The target was a GTP-binding protein with this sequence: MKVIIAGSRSIDWPSFIQMWDLLPKEIPKLFTEVVSGGATGPDSHGEIVAKHNGLGVKRFIPSWTTLGKKAGILRNVDMGEYADSAIVFWDGESRGSLHMFEYMKSKDKPAILLTKKGDKFDMEIIGEWK

The starting design was a 78-residue minibinder: QEEVKEEDGYITIKYPKRFGRLFMKNQVRFYKAVQKLLKKKPNATLEDLRKLAKKYGLPPSDELDKLIEEELKKVRNQ

Co-folded model of the target and the binder:
């Protein structure tokens, strides 16, 4: 399963590992490749996970000819078309991270939204993970 | 070692096959152990936490150092 690992840039490594611990144990066993947007935060954390688990990484780089929010949205679309699934680590506010989750939902692809609000974590799982 | 291919619009990286399935579990265990240690010994040093990381099979890395520094800041700034 090719998995997008993405999220809000404010999600630091300690928060990321705590949120990762909430995942059903069978889900990480499905991964063959991590799909990355190349941003700081969960995008980079996911590439670290791939490195230590011997998974492939495909990093989508926004074109320098594409500017602003449009570059980020178009990258999310390209990533969502390529990947089988997504796990999004969300601060409850960032629009780009929410867009990535909603895009996968709109394509009937498996997706997980992990949300951090202060010291509280929420998890929404959609689709069939196999 | 790692194989990197640069293409228009994306980069593909292939890492050697590894059996590092415990990496995330050890990160989680270490983080919980750090929180527990700092509650009992808030004056724990950077070296104390590095020794703890080694106990959990976590080699030195930039990611590990950042984790340790953030936890020490939380305790000392409270």
């Amino acid at each position: 399963m090719k998995v997008i690992i993405a999220g809000s840039r404010s999600i630091d490594w300690p928060s990321f590992i705590q949120m990762w611990d909430l995942l059903p144990k069978e889900i990480p066993k499905l991964f063959t490749e991590v799909v990355s947007g190349g941003a700081t935060g969960p995008d980079s954390h996911g590439e670290i996970v791939a490195k230590h688990n011997g998974l492939g990484v495909k990093r989508f780089i926004p074109s320098w000819t594409t500017l602003g929010k449009k570059a980020g949205i178009l990258r999310n679309v390209d990533m969502g078309e390529y990947a089988d699934s997504a796990i999004v680590f969300w601060d409850g506010e960032s629009r780009g991270s929410l867009h990535m989750f909603e895009y996968m939902k709109s394509k009937d692809k498996p997706a997980i939204l992990l949300t951090k609000k202060g010291d509280k974590f929420d998890m929404e799982i959609i689709g069939e993970w196999k | 070692q790692e194989e990197v291919k640069e293409e228009d619009g994306y980069i593909t990286i292939k890492y050697p096959k590894r059996f590092g399935r415990l990496f995330m579990k050890n990160q989680v265990r270490f983080y919980k152990a750090v929180q527990k240690l700092l509650k009992k010994k808030p004056n724990a040093t950077l070296e104390d936490l590095r020794k703890l990381a080694k106990k959990y099979g976590l080699p030195p890395s930039d990611e590990l150092d950042k984790l340790i520094e953030e936890e020490l800041k939380k305790v000392r700034n409270q």

The site had two parts. Binder G9, I11 and I13 formed backbone hydrogen bonds along a target strand and its adjoining loop, from V57 to I61. Binder helices 1 and 3 lay against a helical target surface that included W13, P14, I17, I48 and H52.

All structures and effects on binding were computed, not measured. Each mutant was compared with the parent sequence, meaning the best design up to that point.

## Mutant 1: Y15P

The Y15P mutant was predicted to bind worse. Binder Y15, in a loop, had rested against target A50, K51 and V57, whereas the mutant could not be placed reliably. Proline removes the aromatic ring and restricts the backbone, and either change may have mattered.

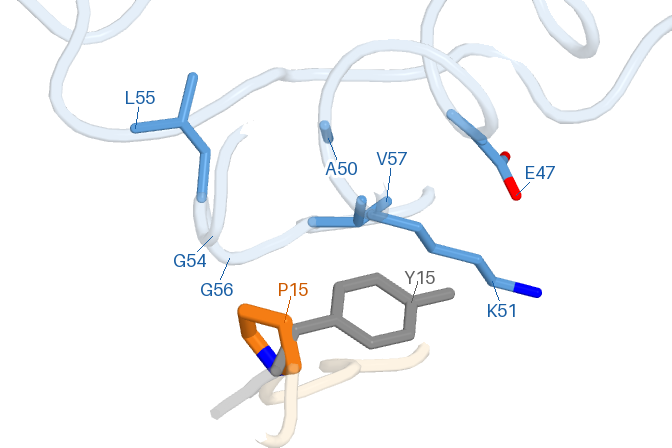
Y15P near target A50, K51 and V57, with the old side chain gray, the new one orange and target residues blue. Only one of the repeated predictions is pictured each time, with dashes for its possible hydrogen bonds; the discussion ignores those that don't recur across predictions.

## Mutant 2: Y15N

Once Y15N was introduced, the predicted interaction weakened sharply. No dependable binding arrangement emerged. Small, polar asparagine probably could not cover target A50, K51 and V57 as tyrosine had.

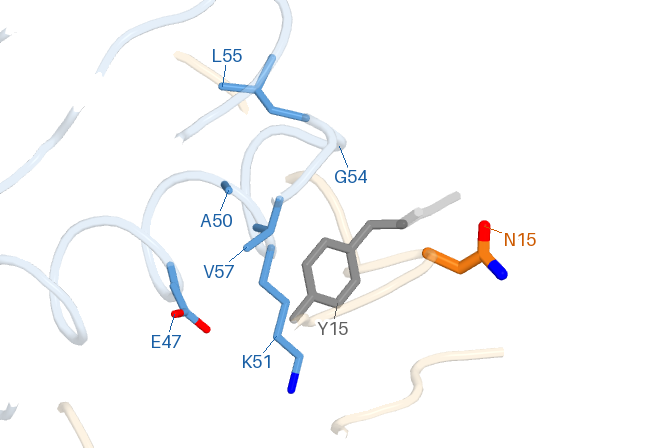
Y15N, overlaid on the parent's pose, near target A50, K51 and V57.

## Mutant 3: K17R+Q27E

Modeling suggested that K17R+Q27E loosened binding, leaving the binder's placement uncertain. Binder loop residue K17 had made no lasting contact, while Q27 in helix 1 had touched target I17 and hydrogen-bonded to target W13. A charge beside those nonpolar groups was the likelier cause, although neither swap was tested alone.

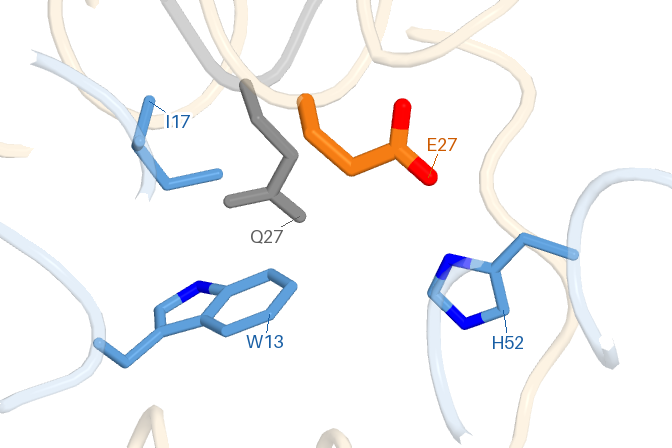
Q27E beside target W13, I17 and H52.

## Mutant 4: L67Y

The L67Y mutant was expected to bind about as well as the parent sequence. In binder helix 3, leucine had touched target W13 and P14, but tyrosine reached only P14. Binder M24 and E63 also lost contact with target F16 and I48, respectively. The larger ring offered no evident advantage and was not kept.

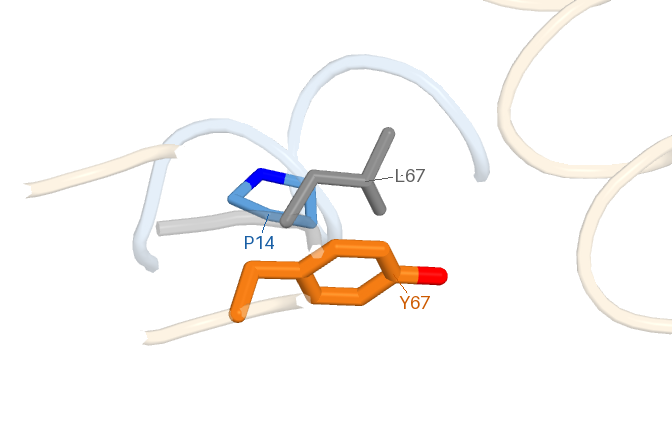
L67Y beside target P14, with the old binder overlaid on the new pose.

## Mutant 5: Y15T+E63K

With Y15T+E63K in place, the computed interaction became far weaker, and no reliable complex emerged. Threonine removed the binder's ring beside target A50, K51 and V57, while lysine reversed a helix 3 charge beside target I48. The result fitted the earlier Y15 swaps, but E63K could have contributed.

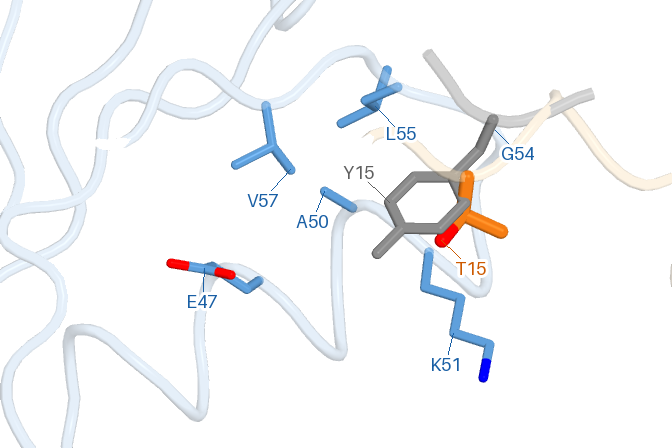
Y15T, overlaid on the parent's pose, near target A50, K51 and V57.

## Mutant 6: I11E+M24F

The model indicated that I11E+M24F loosened binding greatly, with no trustworthy docking. Binder strand residue I11 had lain against target I61, and M24 in helix 1 had nestled among target W13, F16, I17, W20 and V49. Glutamate may have spoiled a nonpolar contact, or rigid phenylalanine may have fitted less well than flexible methionine.

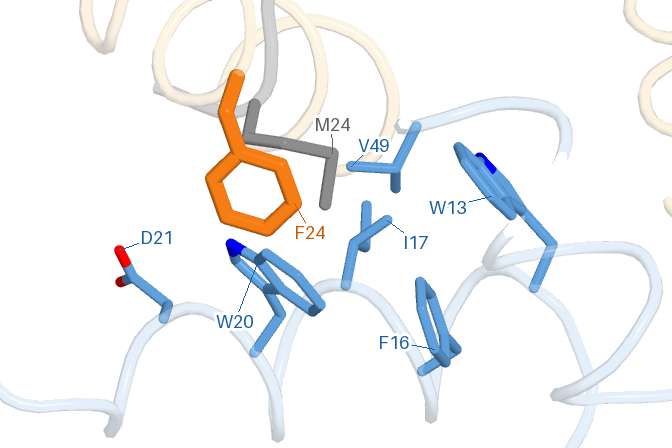
M24F among target W13, F16, I17, W20 and V49.

## Mutant 7: I13Y+Q27Y

For I13Y+Q27Y, the prediction was poorer binding. Binder strand residue I13 had contacted target V57, and binder Q27 had met target W13 and I17. Either bulky tyrosine might have crowded the interface, but the mutant's position was too uncertain to tell.

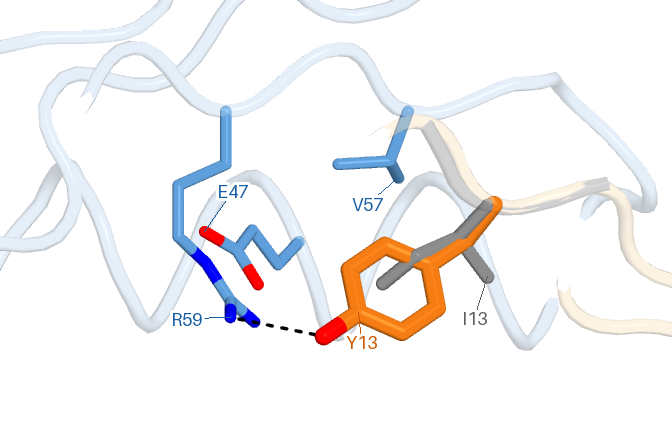
I13Y near target E47, V57 and R59.

## Mutant 8: Y31W

Once Y31W was introduced, the predicted interaction strengthened greatly. In binder helix 1, tyrosine had touched target P14, I17 and Q18, whereas tryptophan settled against W13 and P14. Its broader ring system probably suited this aromatic and proline surface better.

Elsewhere, binder E63 gained a hydrogen bond to target H52, and binder L67 reached target I48. Binder F23 lost target I48, and binder M24 lost target F16 and I17. This mutant became the parent sequence.

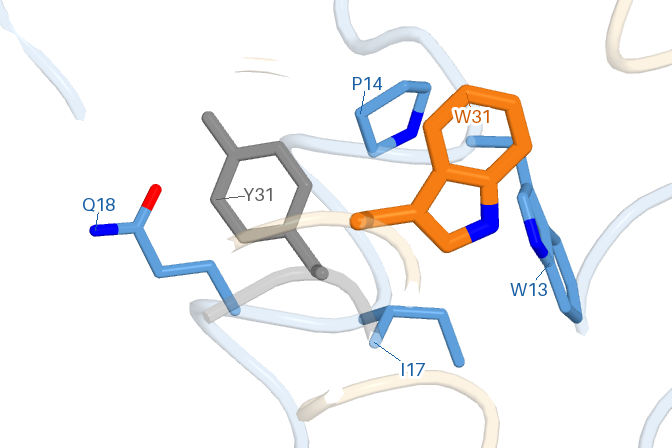
Y31W beside target W13, P14, I17 and Q18.

## Mutant 9: R18K

The modeled complex suggested that R18K left binding essentially unchanged. The binder's loop arginine had touched target H52 and N53. Lysine preserved the charge but reached only H52, and binder L67 lost target I48. The swap was not retained.

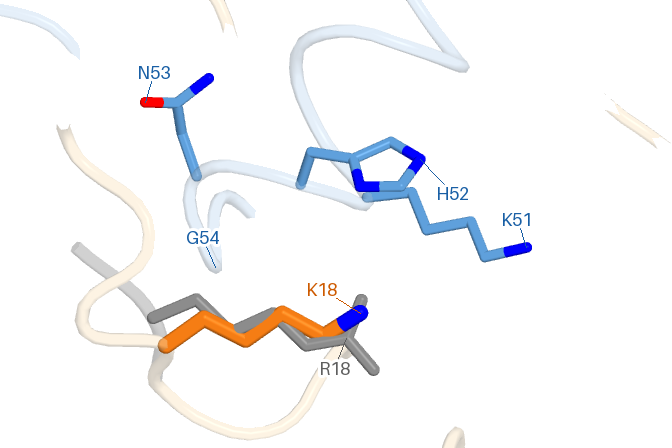
R18K near target H52 and N53.

## Mutant 10: E71Y

The E71Y mutant was predicted to bind better. Binder E71, in helix 3, had held a negative charge near target D12. Tyrosine removed that likely repulsion and leaned against target P14, and both effects plausibly helped. Binder M24 also regained target I17, while binder K74 met target D12. E71Y joined Y31W in the parent sequence.

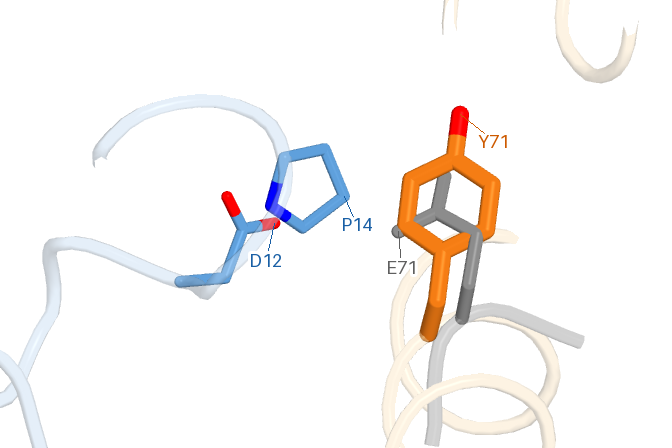
E71Y beside target D12 and P14.

## Mutant 11: R18V

After R18V was introduced, the computed interaction persisted at about the same strength. Valine touched target H52 and N53 as arginine had, suggesting that this binder position needed no positive charge. The parent sequence kept R18.

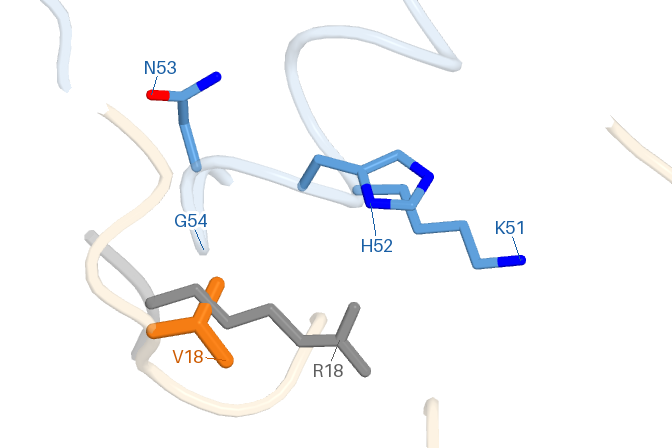
R18V near target H52 and N53.

## Mutant 12: V28L

Modeling suggested that V28L made little difference to binding. In binder helix 1, the longer leucine met the same target residues as valine, I17 and D21. The parent sequence stayed as it was.

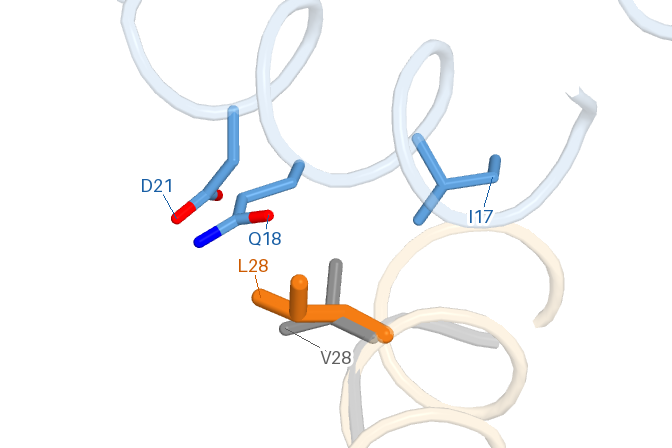
V28L beside target I17, Q18 and D21.

## Mutant 13: F19N+V28L

The F19N+V28L mutant was expected to bind better. Binder loop position 19 only grazed target H52 before and after, and binder position 28 still met target I17 and D21. Binder R18 lost target N53. Since V28L alone had been neutral, F19N or the pairing seemed responsible, though the contacts did not explain why. Both swaps were carried forward.

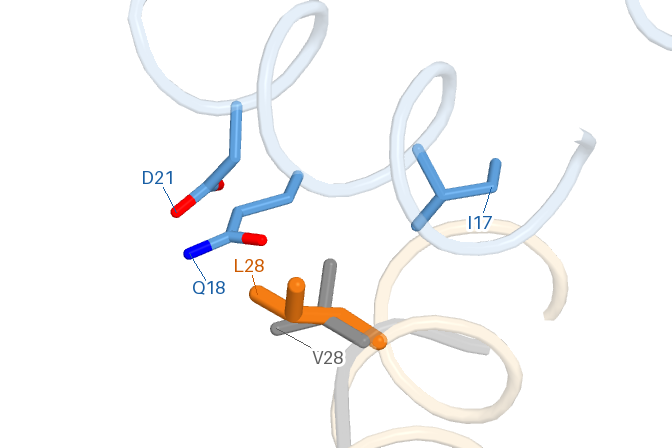
V28L in the double mutant, beside target I17, Q18 and D21.

## Mutant 14: F23L

Once F23L was introduced, the modeled interaction weakened severely. In binder helix 1, phenylalanine had spanned target W13, I48 and H52, but leucine reached only H52. The backbone hydrogen bond between binder G20 and target N53 also disappeared. Hydrophobic character alone was apparently insufficient here.

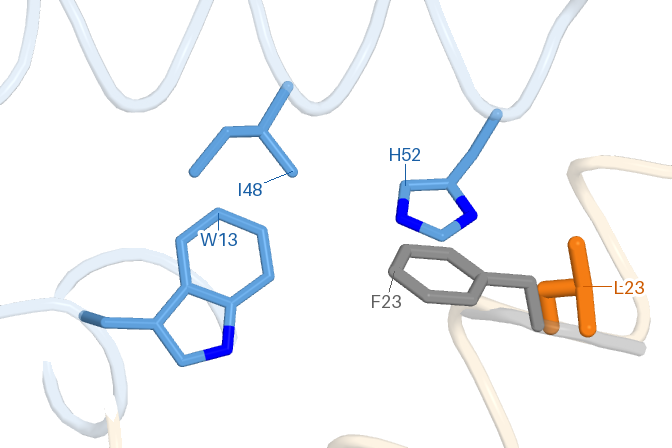
F23L among target W13, I48 and H52.

## Mutant 15: K74T

The model indicated that K74T left binding about the same. In binder helix 3, K74 had formed a salt bridge with target D12 and a hydrogen bond to the backbone of target S10. Threonine merely brushed D12, so those bonds seemed dispensable, perhaps because water competes for such partners. The parent sequence kept K74.

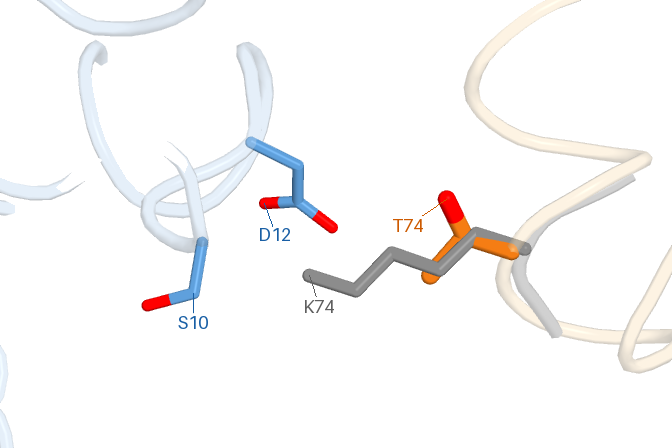
K74T near target S10 and D12.

## Mutant 16: R18D+K74E

For R18D+K74E, the prediction was weaker binding. Binder R18 had rested on target H52, while aspartate only skimmed H52 and G54. Binder E74 faced target D12 with a like charge in place of the salt bridge. Binder Y15 gained target V57, but binder G20 lost its bond to target N53. Because both positions had tolerated uncharged residues, repulsion was a plausible cause, though neither swap was isolated.

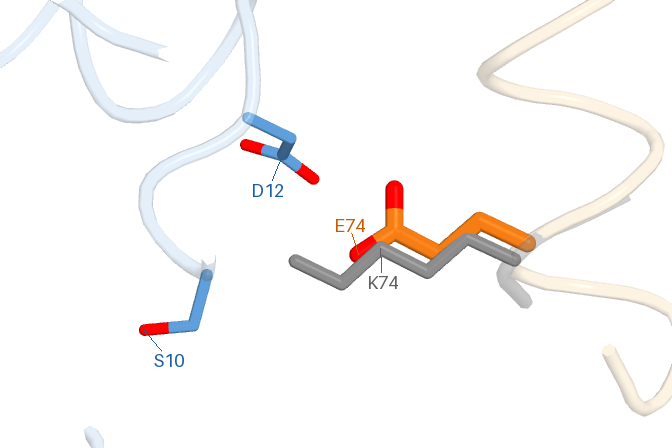
K74E near target S10 and D12.

## Mutant 17: F23Y

With F23Y in place, the predicted interaction held roughly steady. Tyrosine kept target H52 but lost W13 and I48, just as leucine had, so these contacts did not explain the different outcomes. The aromatic ring itself may have mattered. The parent sequence retained F23.

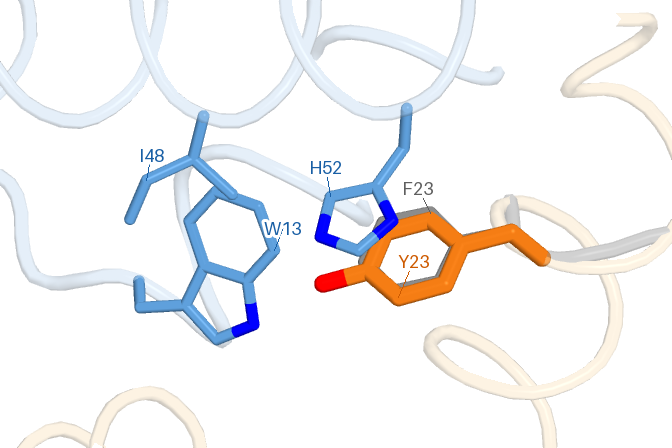
F23Y among target W13, I48 and H52.

## Mutant 18: R18K

The modeled complex suggested that R18K, now made in the updated parent sequence, did not appreciably change binding. Both long, positive side chains lay against target H52, and the swap was not adopted.

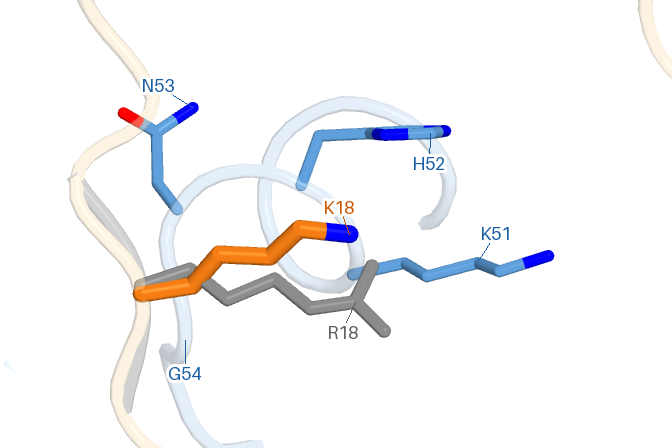
R18K near target K51, H52, N53 and G54.

## Mutant 19: F23M

The F23M mutant was predicted to bind worse. Methionine held target H52 but gave up W13 and I48. The penalty was milder than with leucine, perhaps because a flexible chain substituted better for the missing ring.

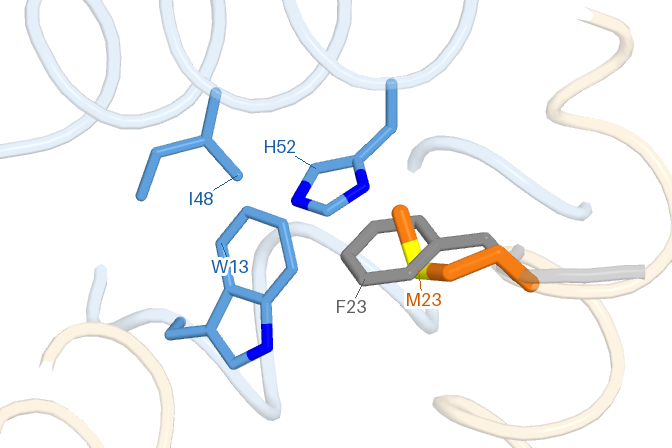
F23M among target W13, I48 and H52.

## What the target wanted

The best design carried F19N+V28L+Y31W+E71Y. It had a confidently modeled interface and was predicted to bind far better than the start.

Its sequence was: QEEVKEEDGYITIKYPKRNGRLFMKNQLRFWKAVQKLLKKKPNATLEDLRKLAKKYGLPPSDELDKLIEEYLKKVRNQ

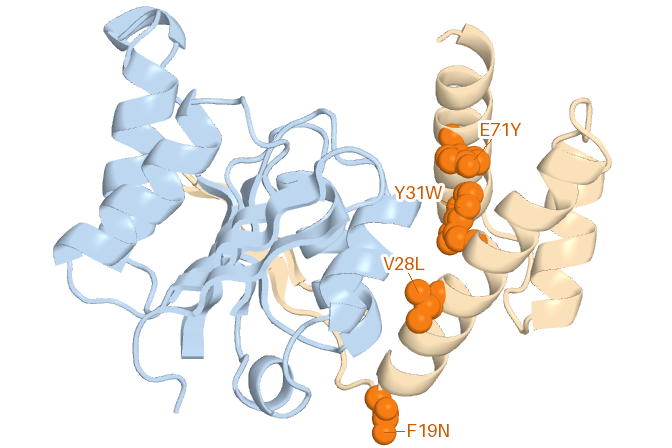
The final complex, with the target pale blue, the binder pale orange and side chains that differ from the start as orange spheres.

The predictions favored a binder that paired its backbone with the target strand and covered target W13 and P14 with aromatic side chains, above all tryptophan at binder position 31, aided by tyrosine at 71. They also favored tyrosine at binder position 15, phenylalanine or tyrosine at 23, and N19 together with L28. The binder's nonpolar I11, I13 and M24 and its polar Q27 and E63 appeared worth keeping, although they were changed only in double mutants. Binder positions 18, 67 and 74 allowed more freedom.

The predictions argued against removing the ring at binder position 15 or 23, and against placing acidic side chains near target D12. With less certainty, they also disfavored adding charge or bulk to the binder's strand contacts or to its positions 24 and 27.